A phenylalanine on one of the target's helices is the landmark of this site, surrounded by tyrosines and charged side chains and flanked by a long, hydrophobic N-terminal helix. The target is competence protein ComF from Clostridium, and the binder is a helical minibinder of 90 residues. Every structure and binding outcome here is computed, and none comes from an experiment.

Target sequence: MGNGVIKYIKYILKCVLNLIYSTGEKCILCGKNLEEGKVLCTNCIRDIKVCNNVVKLTHENYIFNCYSSVYYSGNVKELILKLKYKSEFISGKAFINYMMDTIDIHHIKFDIITYVPSSKKALKERGYNQGEYLAKLVAEKTNKKVVKVLEKSKKTKDQIGLTKNQRWENLKNSFKCVDINKIQGKNILLVDDVLTTGATTFYCSKEMILNGAKDVSILTVAKSTL

Starting binder: SFIDELKNAAAQLIRLIRVVEAAVATGIDKEFYELQVSLLKKLLGHVENLIEALEKGEASEKEIREMKRKIANTAELALFKVEPFEWENN

Mutations are always in the binder. Each design is compared with the parent, the best design so far, which at first is the starting binder.

## Design 1

Q: In helix 3, R69 hydrogen bonds to the backbone of target I28 and lies near positively charged target K82. N73 bonds to the backbone of target S87 and touches target E88. How does R to Y at position 69, with N to L at position 73, change affinity?

A: Predicted affinity is about unchanged, and the parent stays. Y69 finds no lasting partner, while L73 rests against target S87 and F89. New packing and reduced repulsion may offset the lost hydrogen bonds.

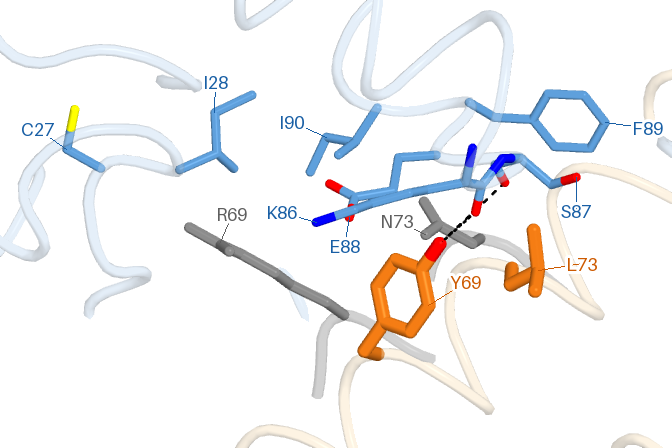
Positions 69 (R to Y) and 73 (N to L) near target I28, S87, E88 and F89, with old side chains gray, new ones orange and target residues blue. Each close-up shows one of several predicted models, with close polar atoms joined by dashes; the discussion ignores those that don't recur across predictions.

## Design 2

Q: R65, in helix 3, leans on target K26. What does R to Q at position 65 do to binding?

A: It leaves modelled binding much the same and is dropped. Q65 still touches K26, suggesting that this contact does not need arginine.

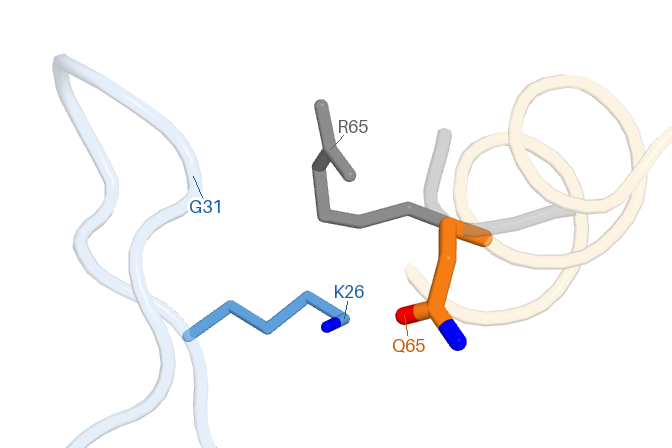
R to Q at position 65, with target K26 and G31.

## Design 3

Q: F80, in helix 3, sits among target F89, E132, Y133 and K136. What happens when the binder carries F to V at position 80?

A: Binding is expected to stay level, so F80 remains. Valine reaches only E132 and Y133, but nearby binder residues gain contacts with target F89 and Y133, which may compensate.

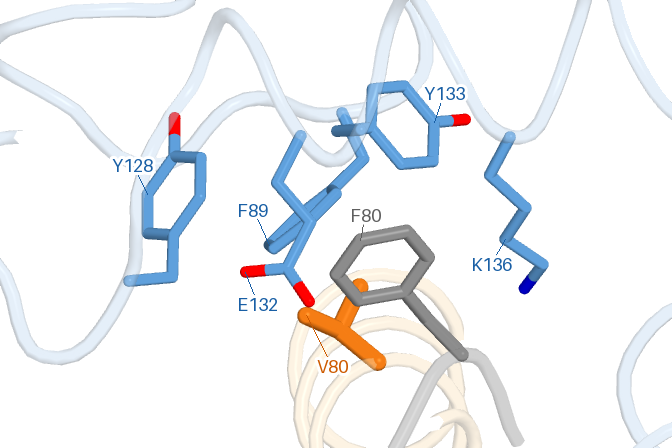
F to V at position 80, with target F89, E132, Y133 and K136.

## Design 4

Q: The ring of F80 meets target E132 but cannot donate a hydrogen bond. Does F to Y at position 80 hurt binding?

A: No, it is predicted to be essentially neutral, and the parent stands. Y80 adds contact with target Y128, a hydrogen bond to target E132 and a backbone bond to target K136. New polar bonds may only repay the cost of displacing water.

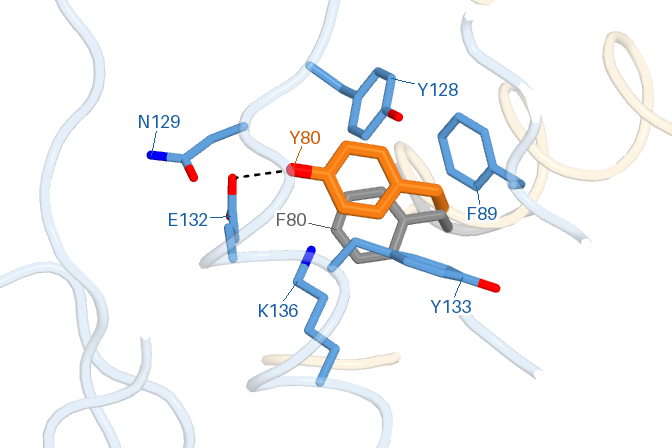
F to Y at position 80, with target Y128, E132 and K136.

## Design 5

Q: E76, in helix 3, touches target L17 and F89, hydrogen bonds to target Y21 and forms a salt bridge with target K93. F80 also touches F89. Is E to D at position 76, with F to Y at position 80, favourable or unfavourable?

A: Neither; the pair looks neutral in the prediction and is not kept. The shorter D76 retains the salt bridge but loses Y21. Y80 bonds to target E132 and the backbone of target N129, with no evident net benefit.

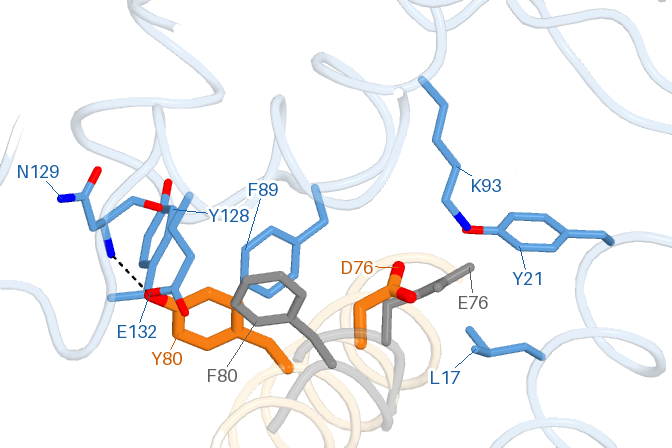
Positions 76 (E to D) and 80 (F to Y), with target Y21, K93, N129 and E132.

## Design 6

Q: E76 links target Y21 and K93. Where does E to D at position 76 alone stand relative to the parent?

A: About level in computed binding, so E76 stays. D76 loses both polar links while still touching target L17 and F89, so those links appear dispensable.

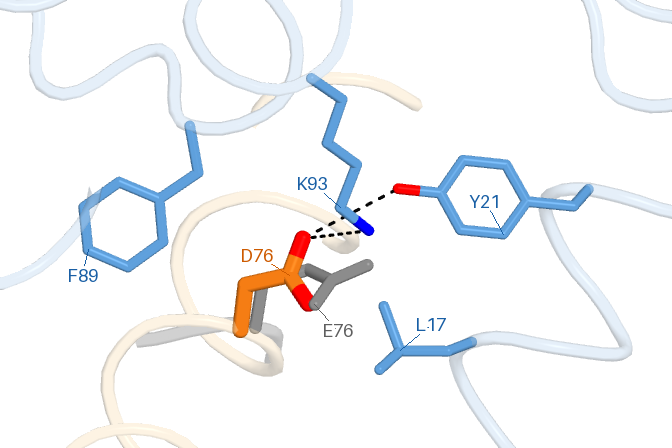
E to D at position 76, with target L17, Y21, F89 and K93.

## Design 7

Q: V20 in helix 1 touches target I9, and A78 in helix 3 touches target L13. How does V to A at position 20, with A to K at position 78, change affinity?

A: It lowers predicted affinity, and both mutations are discarded. A20 no longer reaches I9, and K78 sets a charged side chain against hydrophobic L13. Either could weaken the hold on the target's N-terminal helix, and this design cannot separate them.

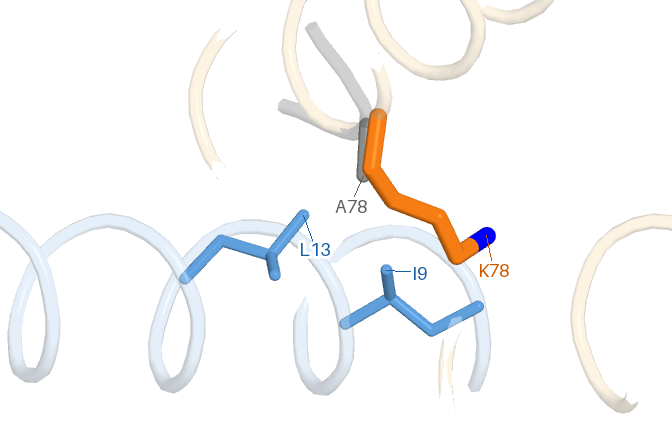
A to K at position 78, with target I9 and L13.

## Design 8

Q: In helix 3, L77 meets target Y128, and L79 meets target K10, L13 and K14. What does L to G at position 77, with L to I at position 79, do to binding?

A: Modelled binding hardly moves, and the parent is retained. G77 only grazes target F89, and I79 keeps just L13. Gains elsewhere, including a salt bridge from binder R69 to target E88, may balance the lost packing.

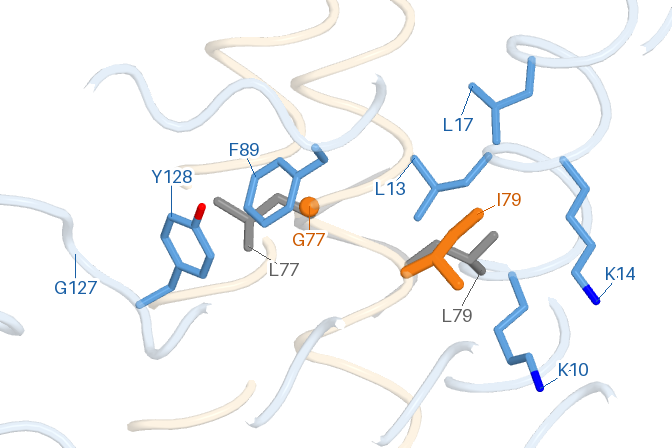
Positions 77 (L to G) and 79 (L to I), with target K10, L13, K14, F89 and Y128.

## Design 9

Q: A9 in helix 1 brushes target V16 and L19, while P84 in helix 3 has no consistent partner. What happens with A to V at position 9 and P to W at position 84?

A: Predicted binding stays level, and neither is adopted. V9 touches V16, and W84 reaches target Y115, E132 and V146. The contacts do not explain why the added packing brings no gain.

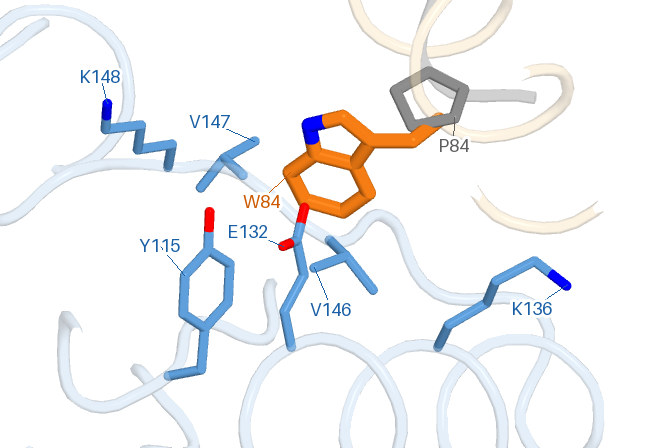
P to W at position 84, with target Y115, E132 and V146.

## Design 10

Q: K68, in helix 3, lies against target I20 and hydrogen bonds to target T23. Does K to W at position 68 hurt binding?

A: No, the computed effect is essentially neutral, and K68 stays. Tryptophan keeps both interactions, bonds to the I20 backbone and spreads onto target Y21 and E25. Lysine may already supply what matters here.

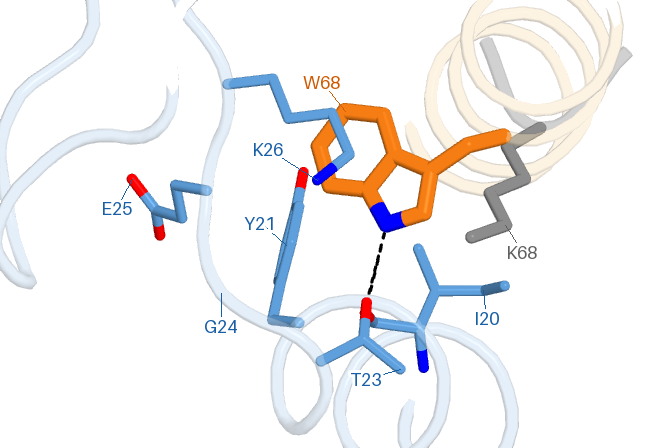
K to W at position 68, with target I20, Y21, T23 and E25.

## Design 11

Q: L77 touches target Y128. E86, late in helix 3, touches target I6 and pairs with target K10. Is L to V at position 77, with E to W at position 86, favourable or unfavourable?

A: Neither, by prediction, so the parent continues. V77 contacts target F89 and Y128, while W86 settles on nothing. The lost salt bridge may be worth little, as is common at protein surfaces.

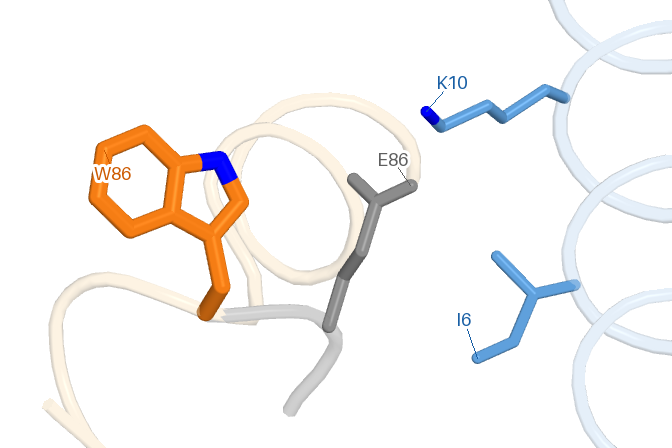
E to W at position 86, with target I6 and K10.

## Design 12

Q: P84 makes no lasting contact with the target. Where does P to M at position 84 stand relative to the parent?

A: Ahead in predicted binding, and it becomes the parent. M84 lies against target E132, K136 and V146. Tryptophan reaches this patch in design 9 without a gain, though alongside another mutation, so methionine's flexible fit may matter more than simply removing proline.

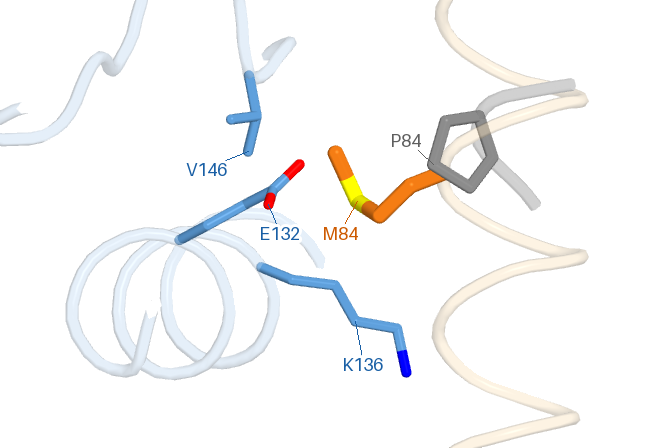
P to M at position 84, with target E132, K136 and V146.

## Design 13

Q: E86 now rests on target I6 and K10, forming a salt bridge with the lysine. How does E to D at position 86 change affinity?

A: Expected affinity is about the same, and E86 remains. Aspartate preserves the charge and all these contacts, which probably explains the tie.

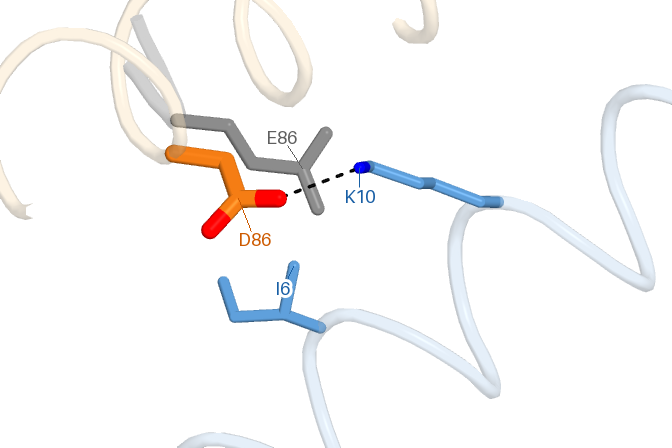
E to D at position 86, with target I6 and K10.

## Design 14

Q: A9 is only just within reach of target V16 and L19. What does A to M at position 9 do to binding?

A: It leaves predicted binding about unchanged and is set aside. M9 contacts target C15 and V16. As with valine, extra hydrophobic bulk here seems to be tolerated without reward.

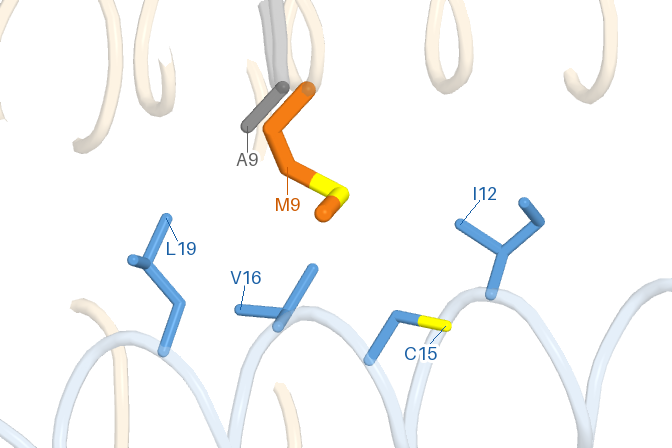
A to M at position 9, with target C15, V16 and L19.

## Design 15

Q: E83, in helix 3, forms a salt bridge with target K136 but also lies near negatively charged target E140. What happens when the binder carries E to T at position 83?

A: Modelled binding improves, and T83 joins M84 in the parent. Threonine still touches K136, while binder L79, F80 and V82 gain contacts with target L13, Y128 and I6, respectively. Relief of repulsion and closer packing plausibly outweigh the lost salt bridge.

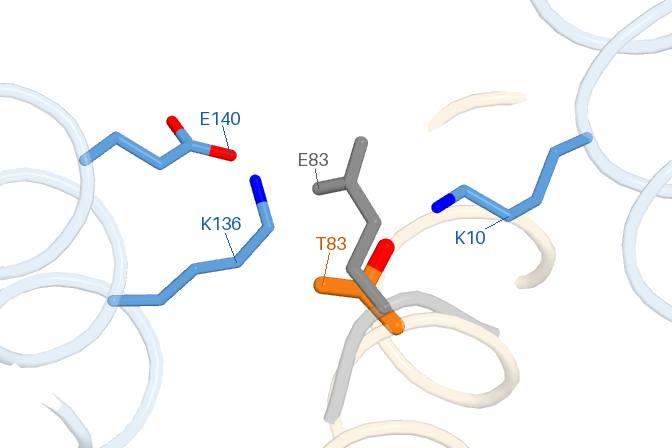
E to T at position 83, with target K10, K136 and E140.

## Design 16

Q: E5, in helix 1, lies against target L19. Does E to K at position 5 hurt binding?

A: No, the charge reversal is predicted to be neutral and is not carried forward. K5 also touches L19, so the contact probably depends on the carbon chain that both residues offer.

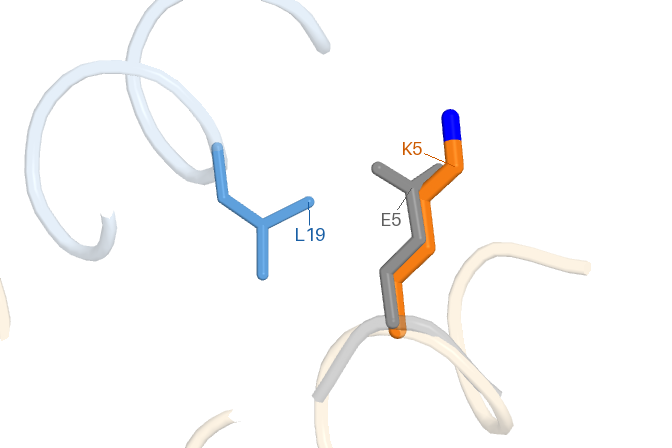
E to K at position 5, with target L19.

## Design 17

Q: F80 now contacts target Y128, E132, Y133 and K136, while N90, in the terminal loop, has no regular partner. Is F to M at position 80, with N to Q at position 90, favourable or unfavourable?

A: Neither; computed binding is similar, and the parent holds. M80 keeps the same neighbours, and Q90 hydrogen bonds to target K145. Binder K81 loses its bond to the backbone of target G127, possibly cancelling any gain.

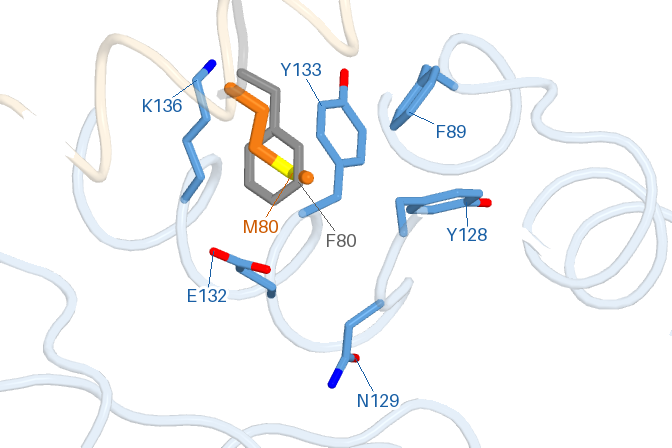
F to M at position 80, with target Y128, E132, Y133 and K136.

## Design 18

Q: R65 lies against target K26, which is also positive, and F80 sits among target Y128, E132, Y133 and K136. Where does R to Y at position 65, with F to L at position 80, stand relative to the parent?

A: Ahead in predicted binding, and both mutations are kept. Y65 touches K26 without the repulsion and hydrogen bonds to its backbone, while L80 retains phenylalanine's partners. Uncharged glutamine brings no gain in design 2, so tyrosine's ring and hydrogen bond, or leucine's fit, may be responsible. Neither mutation is tested alone.

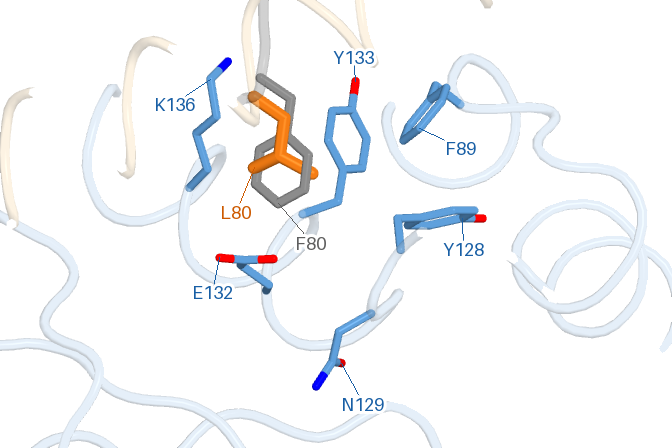
F to L at position 80, with target Y128, E132, Y133 and K136.

## What this target wants

Design 18 is the best overall, carrying Y65, L80, T83 and M84. Its predicted binding is far better than the starting binder's, and its interface is modelled with confidence.

Final binder: SFIDELKNAAAQLIRLIRVVEAAVATGIDKEFYELQVSLLKKLLGHVENLIEALEKGEASEKEIYEMKRKIANTAELALLKVTMFEWENN

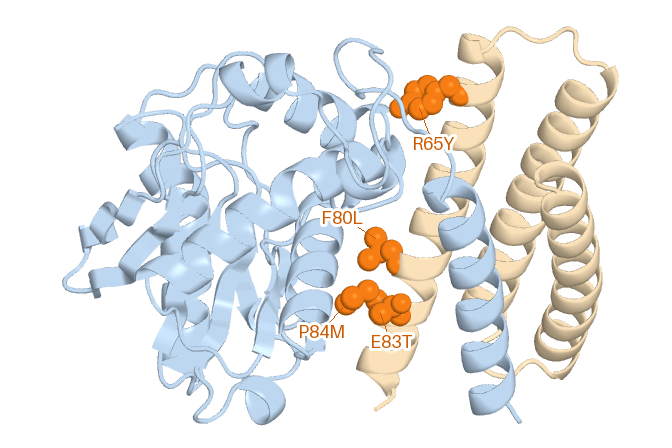
The whole final complex, with the target pale blue, the binder pale orange and side chains that differ from the start as orange spheres.

The predictions favor a hydrophobic face against the target's N-terminal helix. Binder L16, V19 and V20 cover target V5, Y8, I9 and I12, while binder I71, A75, A78 and L79 cover target L13, L17 and I20. Shrinking position 20 while placing lysine at 78 is the combination to avoid.

Helix 3 carries the rest of the interface. Binder N73, E76 and L77 surround the landmark phenylalanine, target F89, although each tolerates the replacements tried. Position 80 accepts varied hydrophobic or aromatic side chains. The predicted gains come from flexible methionine at 84 against target E132 and V146, uncharged threonine replacing the acid at 83 near target E140, and tyrosine at 65 together with leucine at 80. Extra bulk at 9 or 68 adds contacts without a predicted benefit, so the models favor side chains suited to the local shape and charge over merely larger ones.